User: The target is an archaeal DUF1699 domain-containing protein: MKVFKAKRKEDMIAHIREGFTDAEVYITLRPCIDIVVELLENGPNLATIYCPPSLYKLTSDRVRHALEKVGISLEPMGGGAGRPRVYSENDVVEIRKLQKLGHSITRISKELGIPRRTIYYLLRDEDLGTRQP
The starting binder is a nanobody: QVQLVESGGGLVQAGGSLRLSCAASGRPISEYTMAWFRQAPGKEREFVAAVLRSGNIQYADSVKGRFTISRDNAKNTVFLQMNSLKPEDTAVYYCAARSPFNSGGSQGLGVYWGQGTQVTVSS

Backbone model:
């Protein structure tokens, strides 16, 4: 997952314009039209945009509609204004505990605040002996 | 709006080369980010290469140094030159055109796909 962290829109756009091939990105600013346009222009493999829940709630219907038309998901991530977590051994242990209690990946995602796709990667990496964020 | 037709797939021995073409009609390819994706049996579709509207080019790590994407705006065609082919490159290859986000109008958002062309690399 690619992280675009900036205080100013212009700085974030400059980083986005370097280009990226990631399917998932996290941004620390509200998904406005200018940012979304640059993500689409410079991320030919983009499928999902994550942002803090407060900024997700502030995203306009126009932006949401545009993303839907091009098949890109907008999703909240994190406990407010924070950046994506660096996931660790302790996160995997918690996921495994909930799996043993019979919780689905969807339910574990909601309970731990970890995206379903990240849970899949964490469990796959543990099975292969490799850890990646 | 835009229609895409891939060609140039086939059977080739490992180490060989193929050149895929994506002929576009209806709209100029300069208006889109043009990309190649591929899907192997039992796998999800994966990104291969793109030429952005800026002219910048991006490749998946698995094909860097072996594949070259190019476009010919006069012929309205995108190419994928595939060299040093490996059995892992076996897949259906799709051409895609992604329209820009148009904040000023109701026009033109979408992703358009070709039908795909089969590439099979024998060992």
């Amino acid at each position: 997952m690619k992280v675009f962290k900036a205080k100013r829109k212009e700085d974030m756009i400059a980083h986005i314009r370097e280009g990226f091939t990631d399917a998932e990105v996290y941004i620390t600013l509200r998904p406005c039209i200018d940012i979304v346009v640059e993500l689409l222009e410079n991320g030919p493999n983009l499928a999902t945009i994550y942002c803090p829940p407060s900024l997700y709630k502030l995203t306009s219907d126009r932006v949401r509609h545009a993303l839907e038309k091009v098949g890109i998901s907008l999703e909240p991530m994190g406990g407010g204004a924070g950046r994506p977590r660096v996931y660790s051994e302790n996160d995997v242990v918690e996921i495994r505990k909930l799996q043993k209690l019979g919780h689905s990946i969807t339910r574990i995602s909601k309970e731990l605040g970890i995206p379903r796709r990240t849970i899949y990667y964490l469990l796959r990496d543990e099975d292969l002996g490799t850890r990646q964020p | 709006q835009v229609q895409l037709v891939e060609s140039g797939g086939g059977l080739v021995q490992a180490g060989g080369s193929l050149r895929l073409s994506c002929a576009a009609s209806g709209r100029p390819i300069s208006e889109y980010t043009m990309a190649w994706f591929r899907q192997a049996p039992g796998k999800e579709r994966e990104f291969v290469a793109a030429v952005l509207r800026s002219g910048n080019i991006q490749y998946a790590d698995s094909v860097k140094g072996r594949f070259t994407i190019s476009r010919d705006n006069a012929k309205n065609t995108v190419f994928l030159q595939m060299n040093s082919l490996k059995p892992e490159d076996t897949a259906v290859y799709y051409c895609a055109a992604r329209s820009p986000f148009n904040s000023g109008g109701s026009q033109g958002l979408g992703v358009y796909w070709g039908q795909g062309t089969q590439v099979t690399v024998s060992s």
Where do they meet?

Reply: The site on the target combines a largely hydrophobic helical patch, including Ile33, Val37, Leu40, Ala66 and Val70, with the acidic Glu41 and loops around Thr21 and Pro44. The binder's CDR3 covers the patch, CDR2 meets Glu41 and the loops, and framework Phe47 also rests on the loops. Numbering runs sequentially along each chain, without an antibody scheme. Every structure here, and every gain, loss or unchanged result, is computed rather than measured.

User: The first mutant combines p.Asn56Trp and p.Arg98Met. In CDR2, Asn56 grazes target Arg17. In CDR3, Arg98 lies against target Leu40 and hydrogen-bonds to the backbone of Gly43 and Leu46. How well does this mutant bind?

Reply: Far less well than the start, by prediction, so neither mutation stays. No reliable pose emerges. Methionine cannot make arginine's hydrogen bonds, but the bulky tryptophan could also be responsible.

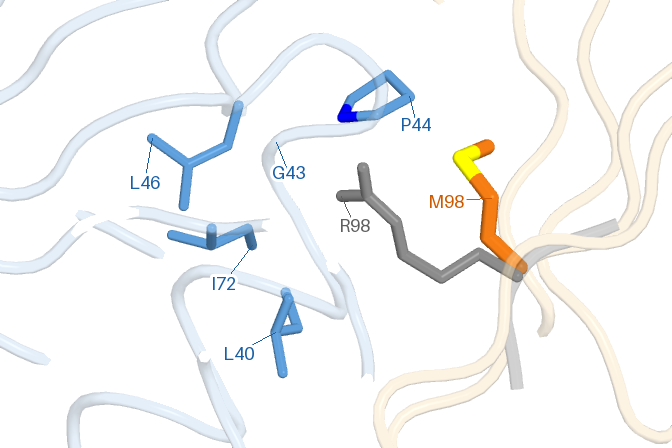
p.Arg98Met is laid onto the earlier pose near target Leu40, Gly43 and Leu46, with the old side chain gray, the new one orange and target residues blue. Throughout, dashed lines are the polar contacts of just the one model drawn; the text follows the consensus of the predictions, so the two can differ.

User: CDR3's Gly110 lightly touches target Lys69 and Val70. Is p.Gly110Lys favourable for binding?

Reply: No, it is predicted to be unfavourable and is dropped. Its pose is uncertain, though a long, positive side chain may be unwelcome beside target Lys69.

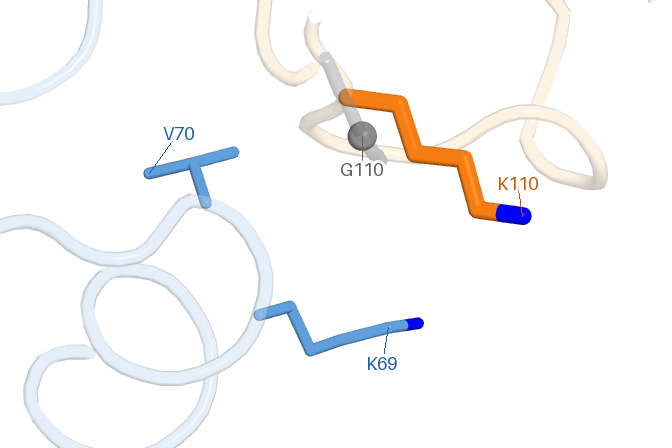
p.Gly110Lys is shown with target Lys69 and Val70.

User: CDR2's Leu52 rests on target Asn42 and Pro44. Is binding lower or higher after p.Leu52Met?

Reply: Neither: computed binding is essentially the same, and the start remains the running best. Methionine keeps only the Pro44 contact, apparently an adequate substitute of similar size and hydrophobicity.

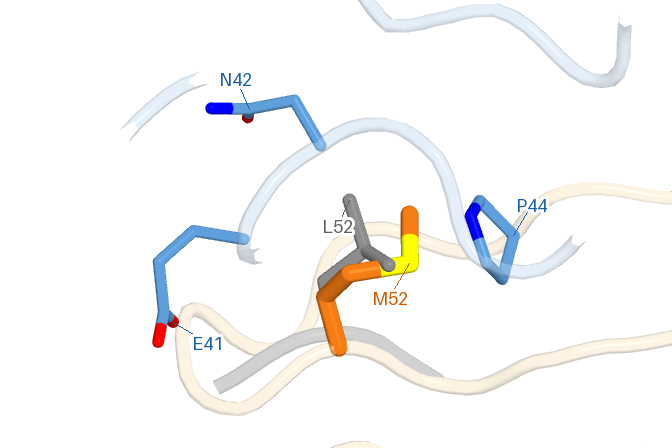
p.Leu52Met is shown with target Glu41, Asn42 and Pro44.

User: CDR2's Arg53 lies against target Glu41 and forms a salt bridge with it. Is the p.Arg53Asn mutant a stronger binder?

Reply: No, it is predicted to be much weaker, so arginine stays. There is no dependable pose, but a short, neutral asparagine probably lacks the reach and charge to engage that glutamate.

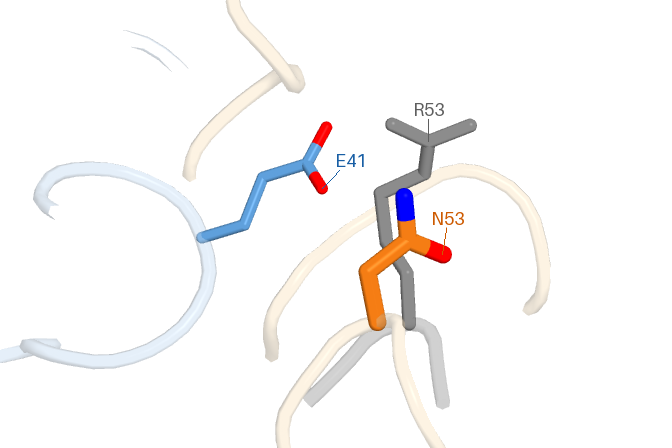
p.Arg53Asn is shown beside target Glu41.

User: Back at Leu52, against target Asn42 and Pro44, how well does the nanobody bind after p.Leu52Tyr?

Reply: It is expected to bind far less well, and leucine stays. The mutant cannot be placed with confidence. Since flexible methionine is tolerated, the large, rigid ring may be too much for this space.

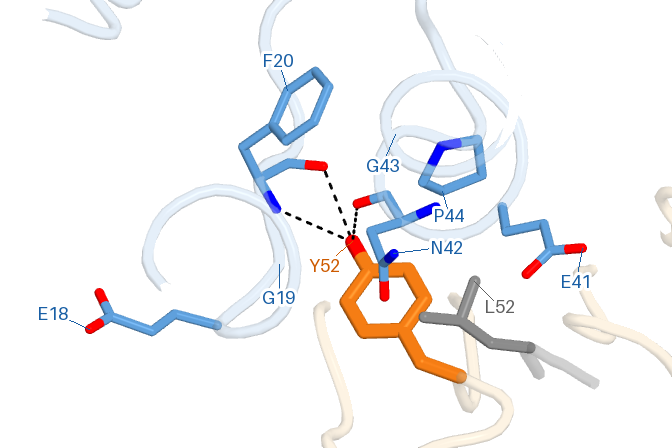
p.Leu52Tyr is shown with target residues including Phe20, Asn42 and Pro44.

User: In CDR3, Phe101 covers target Ile33, Val37 and Ala66, while Gly110 skims Lys69 and Val70. Is p.Phe101Pro with p.Gly110Lys a favourable change?

Reply: No, the prediction is strongly unfavourable, and both are discarded. No trustworthy pose results. The setback exceeds that of the lysine alone, suggesting that proline adds harm by removing aromatic packing or constraining the loop.

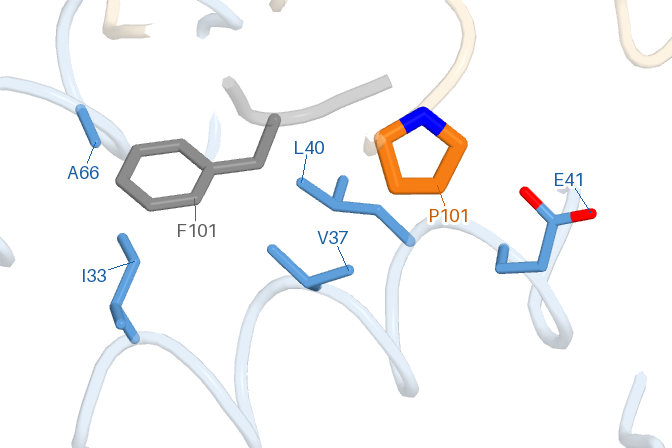
p.Phe101Pro is shown with target Ile33, Val37 and Ala66.

User: CDR3's Ser103 just reaches target Arg62. Is binding lower or higher after p.Ser103Asp?

Reply: Predicted binding is lower, so serine stays. An aspartate near an arginine might promise a salt bridge, but no reliable pose supports one, and the contacts do not explain the loss.

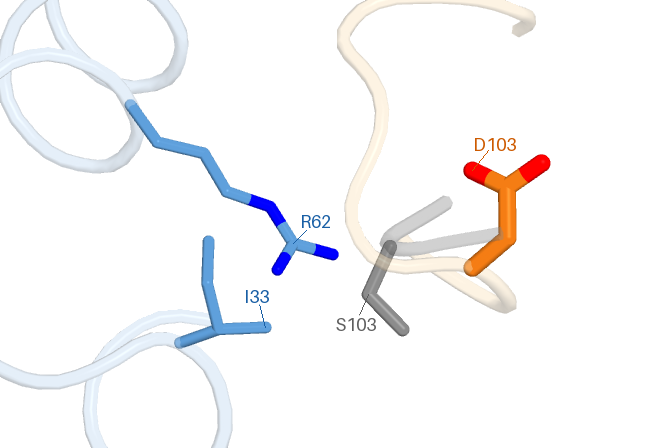
p.Ser103Asp is shown with target Ile33 and Arg62.

User: CDR3's Leu109 sits against target Ala66 and Lys69. Does p.Leu109Phe make a stronger binder?

Reply: Yes, it is predicted to be stronger and becomes the running best. Phe109 reaches target Ile33, Val37, Leu40, Ala66 and Val70, while binder Pro100 gains contact with target Glu41. The larger ring probably covers the hydrophobic patch more fully than leucine can.

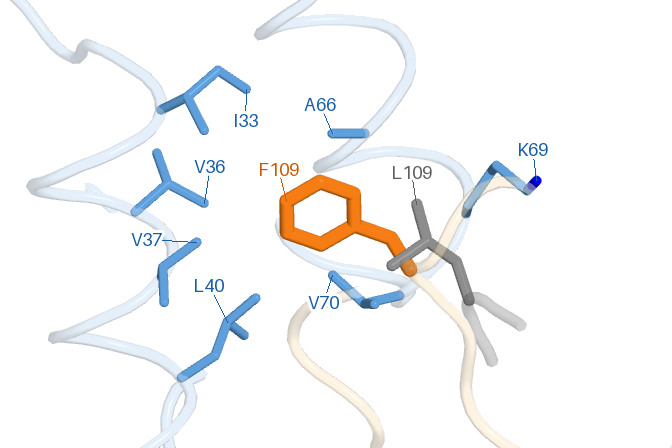
p.Leu109Phe is shown with target Ile33, Val37, Leu40, Ala66 and Val70.

User: Binder Arg98 now touches target Leu40, Pro44 and Val70, and still bonds to the backbone of Gly43 and Leu46. How well does the nanobody bind after p.Arg98Tyr?

Reply: Far less well than the running best, according to the prediction, so arginine stays. Without a credible pose the cause is unclear, though tyrosine may fit poorly against the target loop.

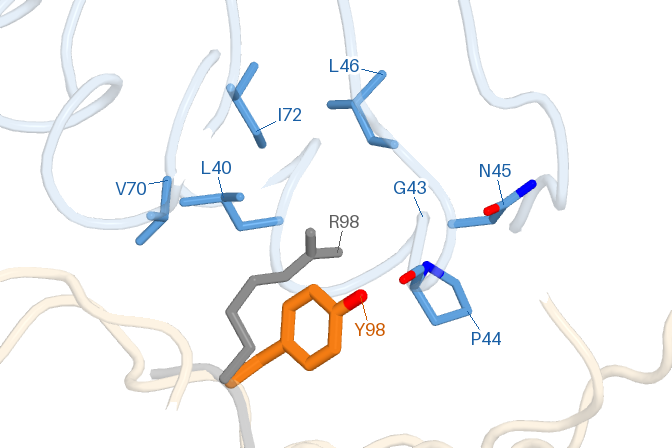
p.Arg98Tyr is laid onto the earlier pose near target Leu40, Gly43, Leu46 and Val70.

User: In the running best, Leu52 rests on target Pro44. Is p.Leu52Asn favourable?

Reply: Yes, it is computed to be favourable and joins Phe109 in the running best. Asn52 hydrogen-bonds to the backbone of target Glu41. Binder Gln58 gains contact with target Gly19 and a bond to the Phe20 backbone, although binder Arg98 loses its bond to target Gly43. A compact amide seems to suit this spot because it can pair with backbone, which leucine's side chain cannot.

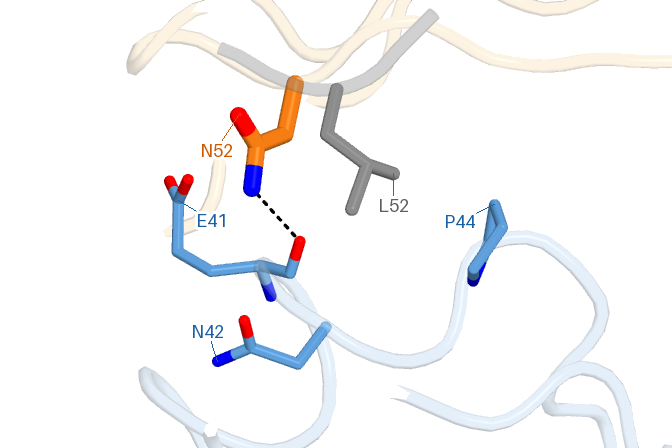
p.Leu52Asn is shown with target Glu41, Asn42 and Pro44.

User: CDR1's Thr33 only brushes target Leu40, Glu41 and Pro44. Is binding lower or higher after p.Thr33Val?

Reply: Modelled binding is higher, and the mutation is carried forward. Val33 settles against target Glu41, while binder Phe109 loses a contact with target Lys69. Exchanging a hydroxyl for a methyl preserves the branched shape and may suit the nonpolar stem of the glutamate.

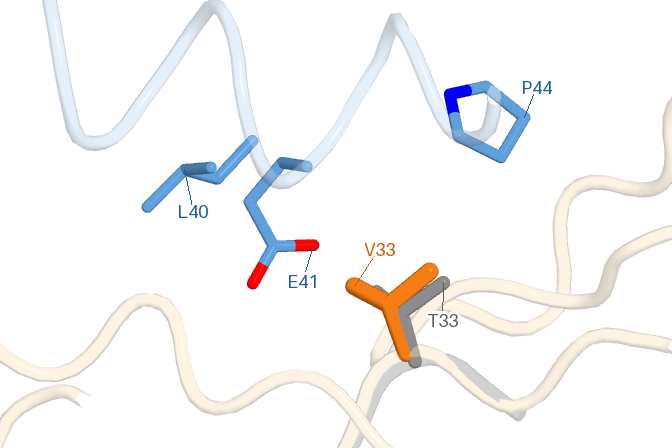
p.Thr33Val is shown with target Leu40, Glu41 and Pro44.

User: Binder Arg53 has its salt bridge to target Glu41, and CDR3's Pro100 touches target Leu40 and Glu41. Do p.Arg53His and p.Pro100Phe together give a stronger binder?

Reply: No, it is expected to bind about as well, and neither is kept. His53 hydrogen-bonds to target Glu41 through both backbone and side chain, binder Asn52 gains a bond to that glutamate, and Phe100 adds contact with target Val37. These gains may offset losing the salt bridge and binder Arg98's bond to target Leu46, but the two mutations cannot be judged separately.

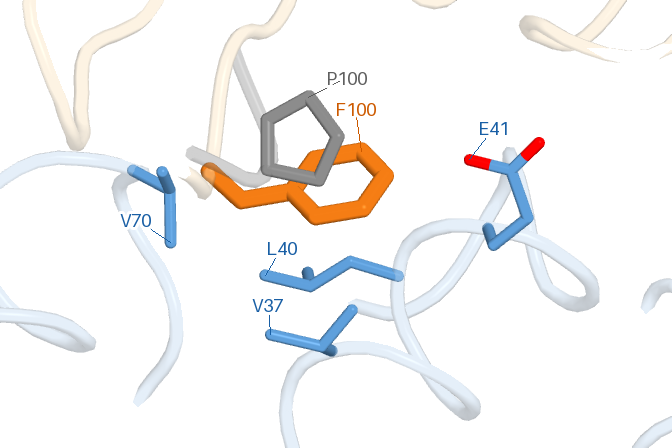
p.Pro100Phe is shown near target Val37, Leu40 and Glu41, with the old binder laid onto the new pose.

User: CDR2's Ala50 lies against target Pro44. How well does the nanobody bind after p.Ala50Ser?

Reply: About as well as before, by prediction, so alanine stays. Serine keeps the Pro44 contact, and its hydroxyl seems to add little. Elsewhere, contacts with target Glu41 shift, and binder Val111 loses a backbone hydrogen bond with target Lys69.

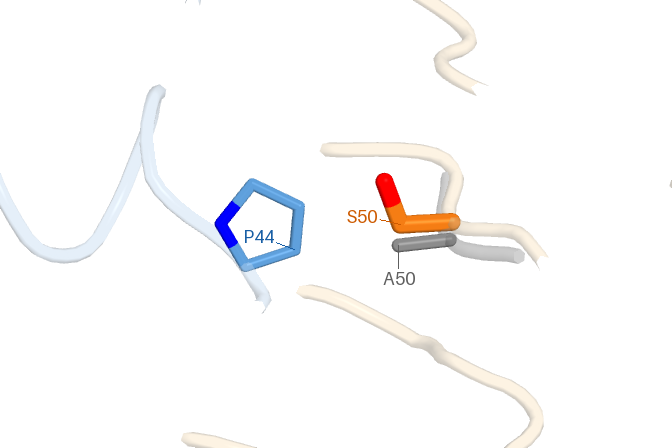
p.Ala50Ser is shown beside target Pro44.

User: Binder Arg98 currently touches target Leu40 and Val70 and bonds to the Leu46 backbone. Is p.Arg98Phe favourable?

Reply: It is predicted to be neutral, leaving the running best unchanged. Phe98 only grazes target Pro44 and Val70, but binder Asn52 and Arg53 engage target Glu41 further, and Phe109 reaches target Val36, perhaps compensating. Arginine's hydrogen bond thus appears dispensable here. The contrast with tyrosine could reflect its hydroxyl or the mutations adopted since.

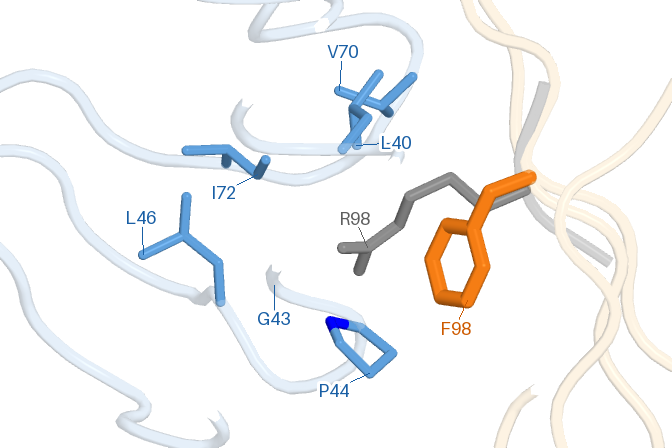
p.Arg98Phe is shown with target Leu40, Pro44, Leu46 and Val70.

User: Binder Asn52 hydrogen-bonds to the backbone of target Glu41. Is binding lower or higher after p.Asn52His?

Reply: Computed binding is much lower, so asparagine stays. The pose is unresolved, but histidine and tyrosine together suggest that this position has no room for a ring, even one able to hydrogen-bond.

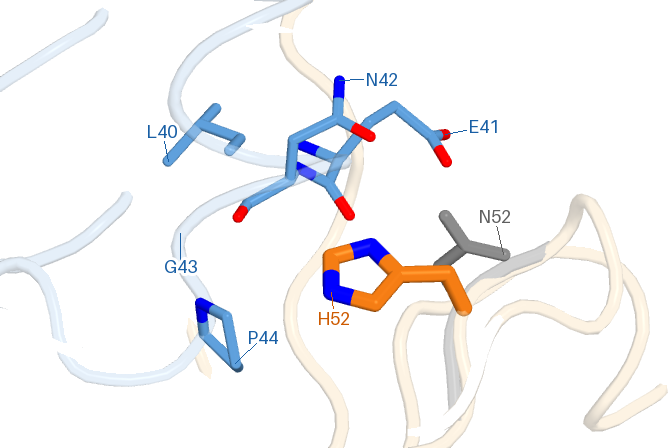
p.Asn52His is laid onto the earlier pose near target Glu41, Asn42 and Pro44.

User: Binder Arg53 still pairs with target Glu41. Is the p.Arg53Gln mutant a stronger binder?

Reply: No, it is predicted to be weaker and is set aside. Gln53 hardly meets the glutamate, and binder Val111 loses its backbone bond with target Lys69. The likely cost is giving up the salt bridge and packing with nothing to replace them.

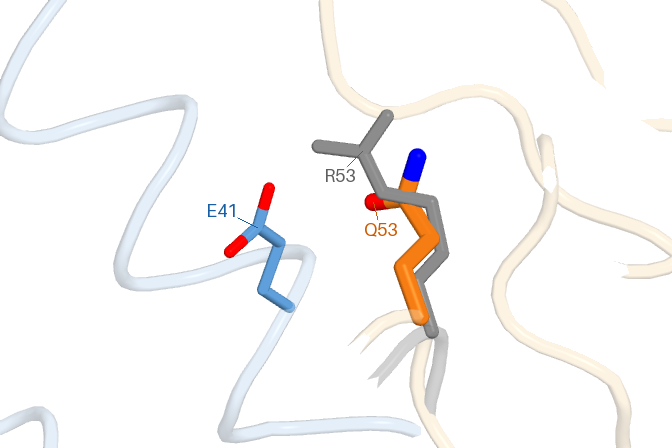
p.Arg53Gln is shown beside target Glu41.

User: CDR2's Gln58 touches target Gly19, Thr21 and Pro44 and bonds to the backbone of Phe20 and Asn42. Binder Pro100 meets target Leu40 and Glu41. How well does the nanobody bind after p.Gln58Phe with p.Pro100Ser?

Reply: Better than before, the prediction says, and both enter the running best. Phe58 gives up those hydrogen bonds and lies across target Gly19, Thr21, Asn42 and Pro44, while Ser100 touches target Val37 and Leu40. Binder Arg98 regains its bond to target Gly43, and binder Arg53's backbone bonds to target Glu41, though binder Val111 loses its bond with target Lys69. Broader packing by the ring or a less constrained CDR3 could explain the gain; neither mutation is tested alone.

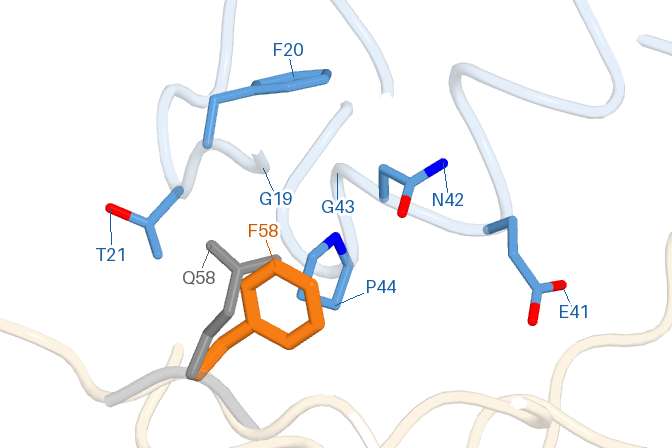
p.Gln58Phe is shown with target Gly19, Thr21, Asn42 and Pro44.

User: Which design is best overall?

Reply: The one carrying p.Thr33Val, p.Leu52Asn, p.Gln58Phe, p.Pro100Ser and p.Leu109Phe. It is predicted to bind far better than the start, with a confidently modelled interface.
Its sequence is: QVQLVESGGGLVQAGGSLRLSCAASGRPISEYVMAWFRQAPGKEREFVAAVNRSGNIFYADSVKGRFTISRDNAKNTVFLQMNSLKPEDTAVYYCAARSSFNSGGSQGFGVYWGQGTQVTVSS

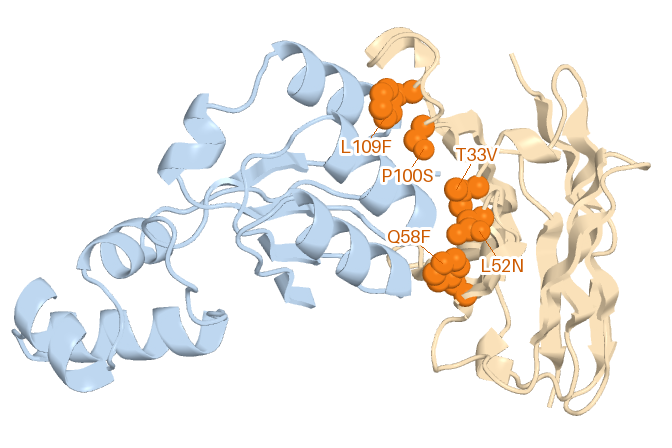
The final complex has the target in pale blue and the binder in pale orange, with side chains that differ from the start as orange spheres.

User: What does this target want from a binder?

Reply: The predictions favour broad hydrophobic cover of its helical patch, led by binder Phe109, with Ser100 and Val111 alongside. Over the target loops they favour packing by binder Phe47, a small residue at 50, and Phe58, whose benefit is seen only together with Ser100.

Around target Glu41, they favour a nonpolar valine at binder position 33, a compact hydrogen-bonding asparagine at 52, and arginine at 53. In the final model that arginine uses packing and a backbone hydrogen bond instead of the salt bridge, so close engagement may matter more than charge alone. Binder Arg98 bonds to the backbone of target Leu40 and Gly43, although phenylalanine is tolerated there in one background.

On the binder, the predictions argue against rings at 52, asparagine or glutamine at 53, tyrosine at 98, aspartate at 103 and lysine at 110. Proline at 101 is also suspect, as is the pairing of Trp56 with Met98, though that evidence comes only from double mutants.